# Fitting a nanobody to a peptidase surface

A phenylalanine on a helix sits in the middle of this binding site, where all three CDR loops of the starting nanobody reach it. It belongs to our target, a Peptidase A2 domain-containing protein from the Patescibacteria group. Every structure and binding outcome here is a computational prediction, and none comes from an experiment.

Target sequence: MPVTFPFKKEKSAIFGVIQRPIAEVLFQHTEKDLWQPITMLVDTGADYTLLPKFLASVLGVKLVKEVRVIVTKGVGGQSRVFLLKKAVRVKIGDFTRQIPVGFLDNNFIPPLLGRQAFLETFKVTFDRFTVTFE

Starting nanobody: QVQLQESGGGLVQPGGSLRLSCAASGFTSKIGLMSWVRQAPGEGREWVSDILVLDGYIYYADSVKGRFTIARDNVKNTLYLLMDSLKSDDTAVYYCARADPDYGFFSMTEYWGQGTQVTVSS

A model of the two together, with the target as the first chain:
Amino acid sequence: MPVTFPFKKEKSAIFGVIQRPIAEVLFQHTEKDLWQPITMLVDTGADYTLLPKFLASVLGVKLVKEVRVIVTKGVGGQSRVFLLKKAVRVKIGDFTRQIPVGFLDNNFIPPLLGRQAFLETFKVTFDRFTVTFE
Amino acid sequence: QVQLQESGGGLVQPGGSLRLSCAASGFTSKIGLMSWVRQAPGEGREWVSDILVLDGYIYYADSVKGRFTIARDNVKNTLYLLMDSLKSDDTAVYYCARADPDYGFFSMTEYWGQGTQVTVSS
């Protein structure tokens, strides 16, 4: 069954109100019998899914043994990403996927829903202020 | 209602030690992070260390690893930063901060203390 989310309205100092494409994605906790809902920005510019680092603890992920550390460079300087070695099970509506997940060494970004093993496996439709996965 | 109050700053010689304290009150969330953040004159804010409220997991910036230790007293609701081997470039205002996630973890609500001055000079 296709799943549709309305965009999330947010305040903007420049534009007043902006609307961002979001999706609710359930992440399987590593230790508990639990699916953690996370509201994510749908980000076609992201190669893979990126979470703020504190969500590793919320998901029961240990950032010591089970990660590769990647240094990325951007206009604002260097950032570290703790890329999980194992894929993470996620759900959107009735769909299940196993996706690569990185944890950005910055706790003040929204969770970013990226292409690898997720967006690229759906027909993703942006229609006015909704996003649909099918 | 929600308050963060730093203390323990002061003037210290290079190689010296200080302990900063942050008294926290009015927080009810069990998910979030508490942080020490510093700002040198004319500079942007620099993340120093985090501790996660949920499980006590600790992170340090590379510039302070091995010299600074974050600790938390859950009974007193107090966050500490133990600073050893202080250098002149550690001179800054040190802020205690707390960030609690909104539902869905899309955004954070931030709370900041007023800061405590640490000055390292000969």
């Amino acid at each position: 069954m296709p799943v549709t989310f309305p965009f999330k309205k947010e305040k903007s100092a420049i534009f007043g109100v902006i609307q961002r494409p979001i999706a609710e994605v359930l992440f399987q906790h590593t230790e508990k019998d639990l699916w953690q809902p996370i509201t994510m920005l749908v980000d076609t510019g992201a190669d893979y899914t990126l979470l703020p680092k504190f969500l590793a603890s919320v998901l029961g992920v240990k950032l010591v043994k089970e990660v590769r550390v990647i240094v990325t460079k951007g206009v604002g300087g260097q950032s570290r990403v703790f890329l999980l070695k194992k894929a993470v099970r996620v759900k959107i509506g009735d769909f299940t996927r196993q996706i690569p997940v990185g944890f950005l060494d910055n706790n003040f970004i929204p969770p970013l829903l990226g292409r690898q093993a997720f967006l690229e496996t759906f027909k993703v439709t942006f229609d006015r202020f909704t996003v649909t996965f099918e | 209602q929600v308050q963060l109050q730093e203390s323990g700053g002061g003037l210290v010689q290079p190689g010296g030690s200080l302990r900063l304290s942050c008294a926290a009150s009015g927080f009810t969330s069990k998910i979030g992070l508490m942080s020490w953040v510093r700002q040198a004159p004319g500079e942007g804010r620099e993340w120093v260390s985090d501790i996660l409220v949920l499980d006590g997991y600790i992170y340090y910036a590379d510039s302070v690893k091995g010299r600074f230790t974050i600790a938390r007293d859950n009974v007193k609701n107090t966050l500490y930063l133990l600073m050893d081997s202080l250098k002149s470039d550690d001179t800054a205002v040190y802020y205690c901060a707390r960030a609690d996630p909104d539902y869905g973890f899309f955004s954070m609500t931030e709370y900041w203390g007023q800061g405590t001055q640490v000055t390292v000079s000969s």

That phenylalanine is target F54. Each mutant below is built on the best design so far, the baseline, and compared with it.

## 1. What does D50S do in CDR2?

D50S is predicted to impair binding severely. The binder's aspartate hydrogen-bonds to target N107, and serine may be too short to do the same. That remains an inference, since the mutant cannot be placed reliably on the target.

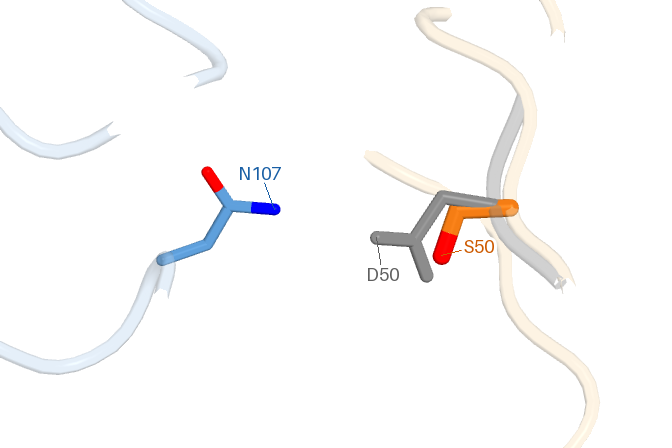
D50S, overlaid on the baseline pose near target N107, with the old side chain in gray, the new one in orange and target residues in blue. These views use one predicted model apiece and draw its polar contacts as dashes; only those that persist from model to model count as bonds in the text.

## 2. How does M108V fare in CDR3?

M108V leaves predicted binding about the same, so methionine stays. Valine keeps the contact with target F54 and adds target F108, while binder I31 settles against the helix. Binder D50 also ends up near target D105, and those like charges may offset any gain.

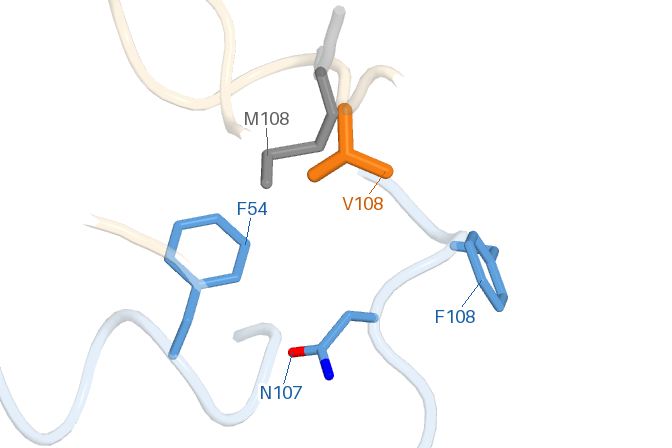
M108V beside target F54, N107 and F108.

## 3. What happens when Y57S removes a ring?

Y57S makes no appreciable difference to predicted binding and is not kept. This CDR2 tyrosine only grazes target L63 and V64, and serine has no lasting contact, so there was probably little to lose.

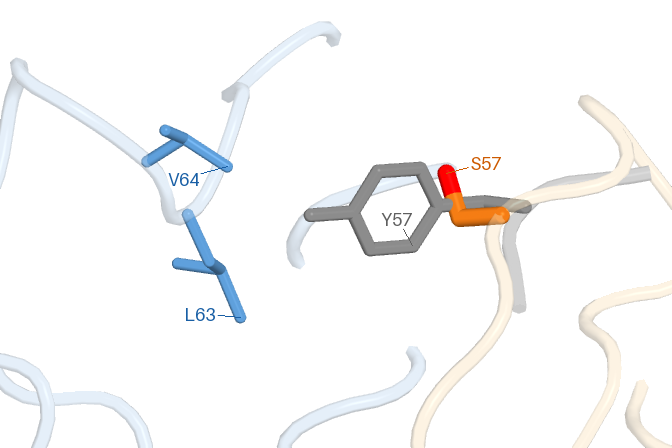
Y57S near target L63 and V64.

## 4. What about adding a ring with M108Y?

M108Y is predicted to impair binding. Tyrosine retains target F54, reaches target N107, F108 and I109, and hydrogen-bonds to the backbone of the latter two. Binder D50 again approaches target D105, but it did so with valine too. The contacts alone don't explain the loss, though accommodating a rigid ring may carry a cost.

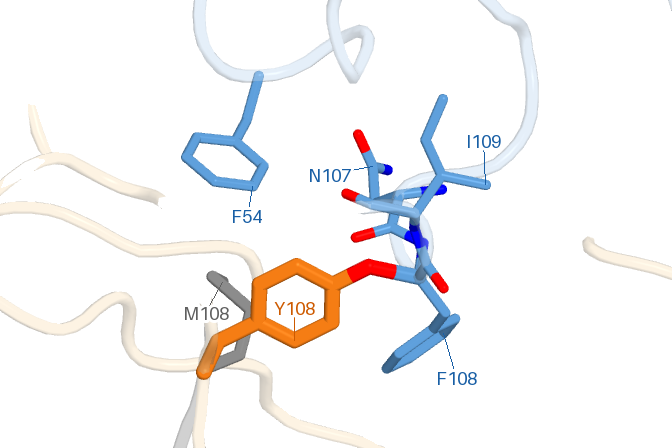
M108Y with target F54, N107, F108 and I109.

## 5. How does CDR1 respond to I31W?

The prediction is that I31W impairs binding. Isoleucine only brushes target V58, whereas tryptophan rests against it. The closer contact doesn't account for the outcome; perhaps the double ring is too bulky here.

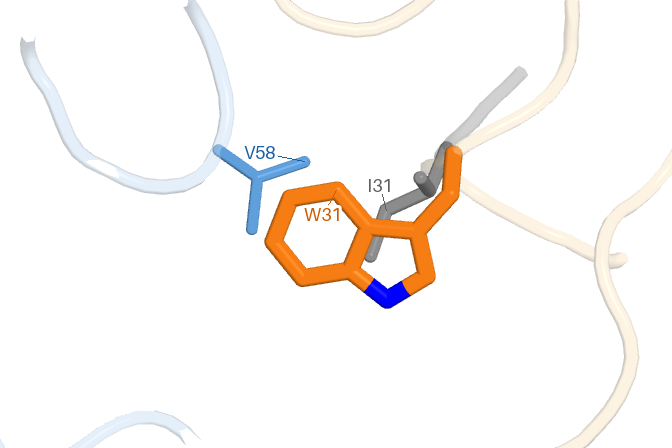
I31W next to target V58.

## 6. What does L54F change at the helix?

L54F is expected to impair binding. This CDR2 leucine lies against target V58, and with phenylalanine there is no dependable model of the complex. Both side chains are hydrophobic, which suggests that shape matters too.

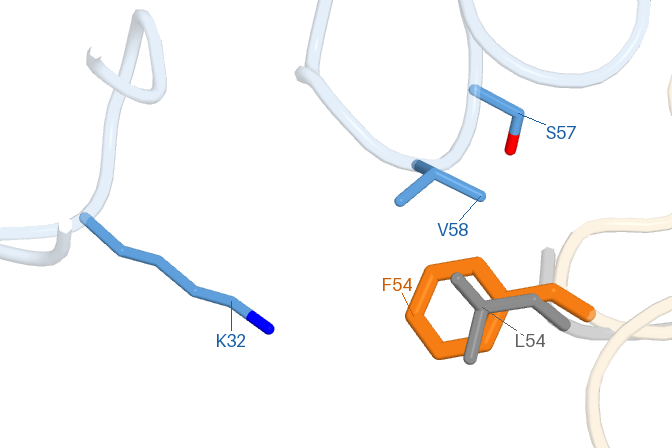
Binder mutation L54F with target K32, S57 and V58.

## 7. What follows from P101M in CDR3?

P101M is predicted to impair binding badly. The binder's proline touches target F54, and the mutant's placement is uncertain. Proline restricts the backbone, so flexible methionine may loosen a loop that supplies much of the interface.

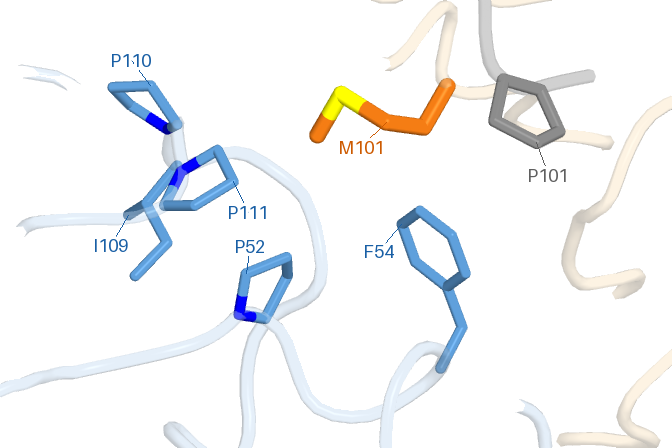
P101M among target P52, F54, I109, P110 and P111.

## 8. How does F106L compare?

F106L impairs predicted binding. In CDR3, F106 nestles among target K8, I22, T39, M40 and L41, all on strands, and the loop residue P110. Leucine yields no trustworthy pose, and plausibly covers this broad patch less well than a flat ring does.

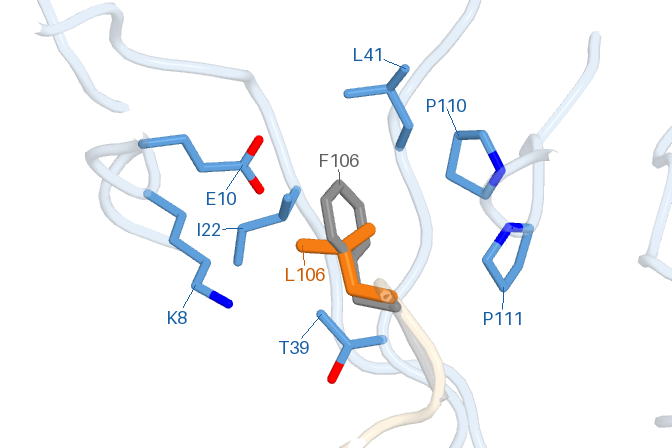
F106L with target K8, E10, I22, T39, L41, P110 and P111.

## 9. What does A99R bring to the base of CDR3?

A99R is predicted to improve binding, and this mutant becomes the baseline. Arginine contacts target F108, as alanine did, while binder E110 loses its contact with that ring. The long arginine side chain, with its flat, charged tip, may be a better partner for an aromatic residue on a partly polar loop.

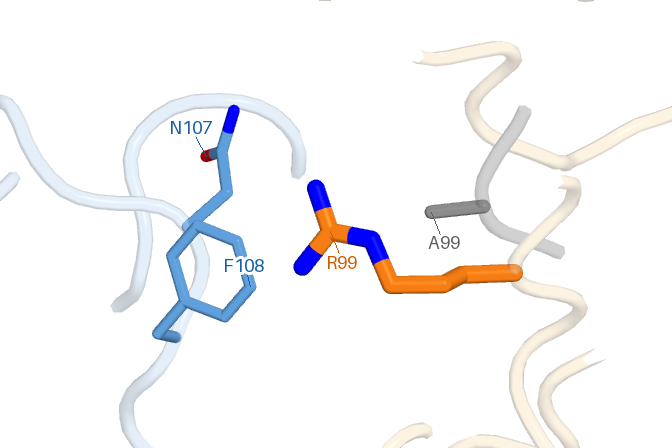
A99R beside target N107 and F108.

## 10. What does I31Y do in CDR1?

I31Y improves predicted binding and joins A99R in the baseline. Tyrosine turns isoleucine's glancing touch on target V58 into steady packing. Tryptophan reached V58 as well, on the earlier baseline, so tyrosine's smaller ring or its hydroxyl may make the difference.

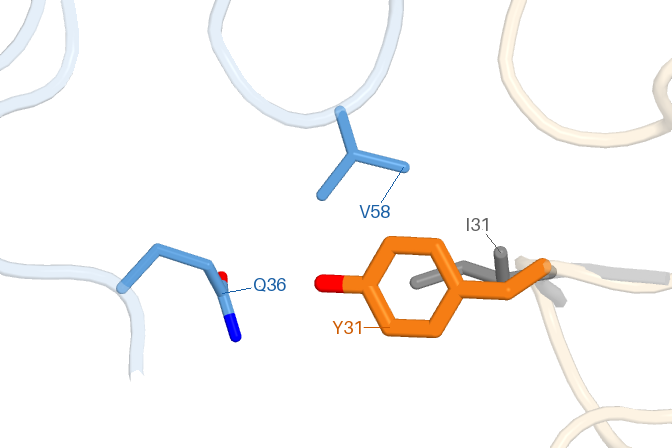
I31Y near target Q36 and V58.

## 11. What comes of shortening a side chain with M108A?

M108A is expected to impair binding sharply. Alanine loses methionine's hold on target F54, while binder L54 and Y103 let go of target V58 and P37, respectively. Gains elsewhere, including a salt bridge from binder D50 to target K53, don't compensate. Alongside valine and tyrosine, this points to a preference for a medium-sized hydrophobic residue.

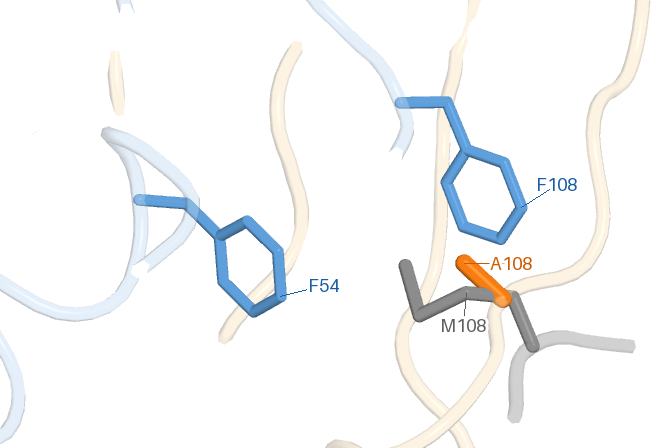
Binder mutation M108A with target F54 and F108.

## 12. How does the polar swap L54Q play out?

Predicted binding is impaired by L54Q. The binder's leucine now lies against target S57 and V58. Glutamine trades that packing for a hydrogen bond to S57, while binder D55 loses its own bond to that serine. Hydrophobic contact thus seems to be given up for no net polar gain.

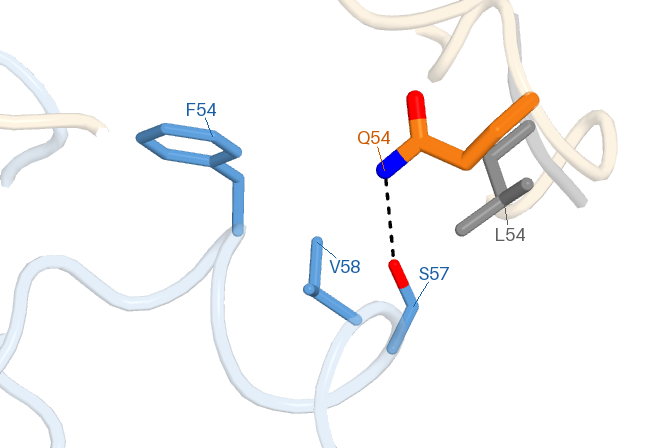
Binder mutation L54Q beside target F54, S57 and V58.

## 13. What does F106V do against the strands?

F106V is predicted to impair binding greatly. Phenylalanine spans the patch around target I22, L41 and P110, whereas the valine mutant finds no convincing fit. The setback exceeds leucine's, consistent with a smaller side chain filling even less of the space, although the baselines differ.

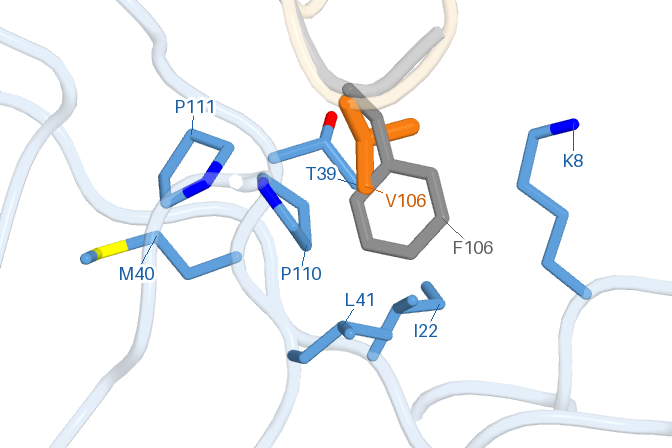
F106V among target K8, I22, T39, M40, L41, P110 and P111.

## 14. What happens when Y103W exchanges aromatics?

Y103W strongly impairs predicted binding. This CDR3 tyrosine leans on target P37, a common pairing of aromatic ring and proline. Tryptophan may be too large for the spot, but the modelled complex is too uncertain to tell.

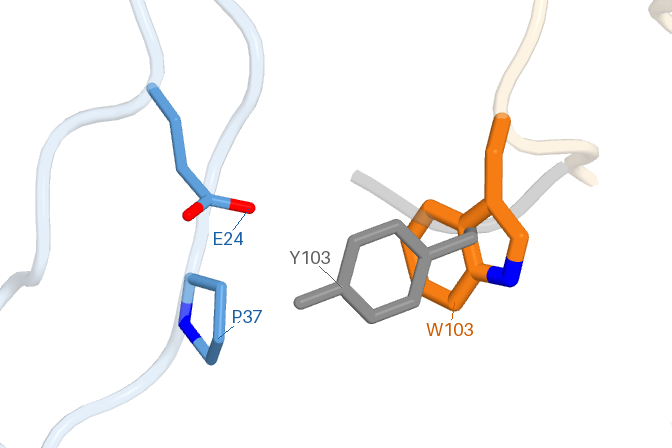
Y103W, overlaid on the baseline pose, with target E24 and P37.

## 15. How does CDR3 take F105H?

A large loss of binding is predicted for F105H. Binder F105 sits against target F54, L55 and V58, the hydrophobic face of the helix. Smaller, more polar histidine probably suits that face poorly, though the mutant gives no reliable pose to inspect.

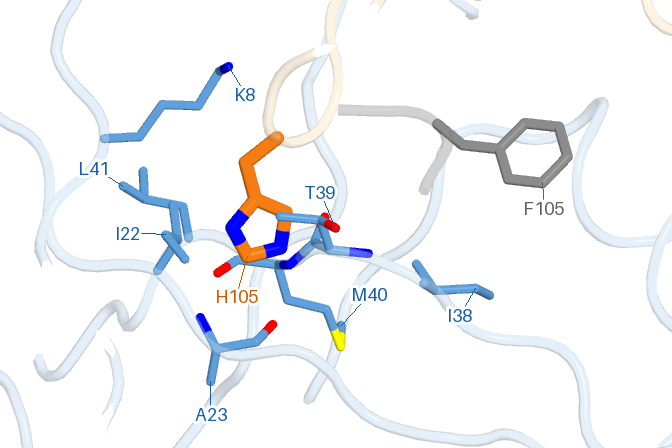
F105H, overlaid on the baseline pose, with target K8, I22, A23, I38, T39, M40 and L41.

## 16. Where does R99W rank?

R99W is predicted to impair binding, so arginine stays. In the current baseline, arginine both contacts target F108 and hydrogen-bonds to the backbone of target N107, and tryptophan keeps only the packing. Binder L54 and Y103 also lose target V58 and P37, despite gains elsewhere. Arginine's advantage over both alanine and tryptophan may lie in combining reach with a polar tip.

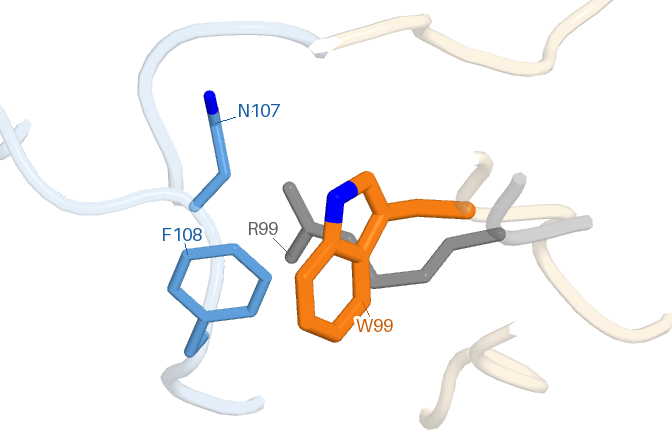
R99W next to target N107 and F108.

## 17. What does the extra methyl group of S107T do?

S107T is predicted to improve binding and is carried forward. At this CDR3 position, serine and threonine both just skim target K8 and E10, so the contacts offer no explanation. Threonine's branched side chain might steady the loop beside binder F106.

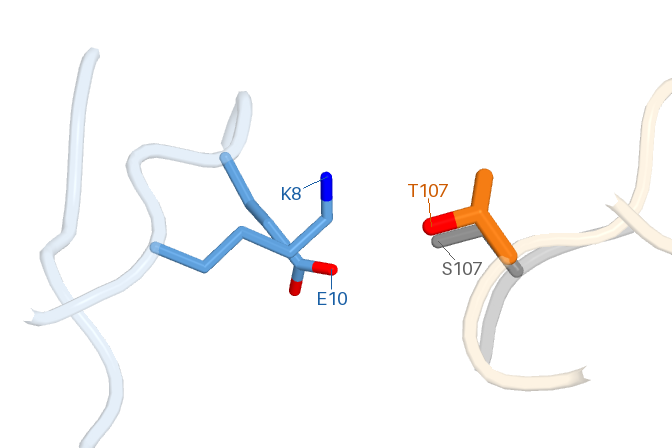
S107T near target K8 and E10.

## What does this target want from a binder?

The best design combines I31Y, A99R and S107T, and its predicted binding is far better than that of the start.

Final nanobody: QVQLQESGGGLVQPGGSLRLSCAASGFTSKYGLMSWVRQAPGEGREWVSDILVLDGYIYYADSVKGRFTIARDNVKNTLYLLMDSLKSDDTAVYYCARRDPDYGFFTMTEYWGQGTQVTVSS

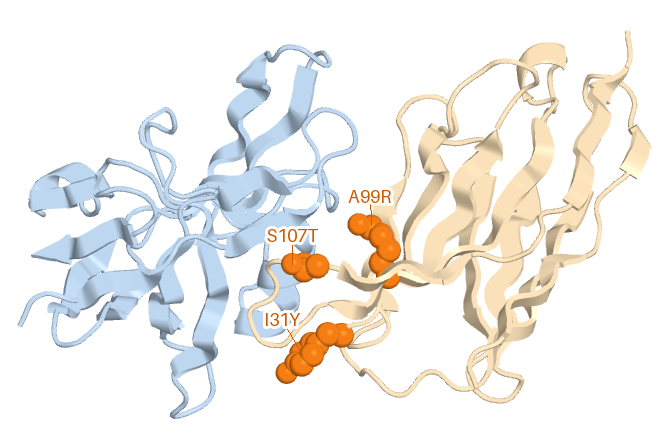
The final complex, with the target in pale blue, the binder in pale orange and the side chains from I31Y, A99R and S107T as orange spheres.

The predictions favor well-fitted hydrophobic cover for the target helix around F54 and V58. On the binder, that means phenylalanine at 105, leucine at 54, tyrosine at 31 and a medium-sized side chain, methionine or valine, at 108. Against the target strands, they favor binder F106 in the patch around target I22 and L41, and binder Y103 on target P37. Between those rings, binder G104 makes a backbone hydrogen bond with target T39.

At the target's N107 and F108 loop, the modelled preference is for packing combined with hydrogen bonding, as binder R99 provides. Binder D50, P101 and T107 are favored too. None makes a firm target contact in the final model, so their roles may be partly structural.

The predictions argue against shrinking binder F106, cutting position 108 down to alanine, or putting polar residues at 54 and 105. They also discourage bulk for its own sake: tryptophan at 31, 99 or 103, phenylalanine at 54 and tyrosine at 108 are all expected to impair binding, even where they add contacts.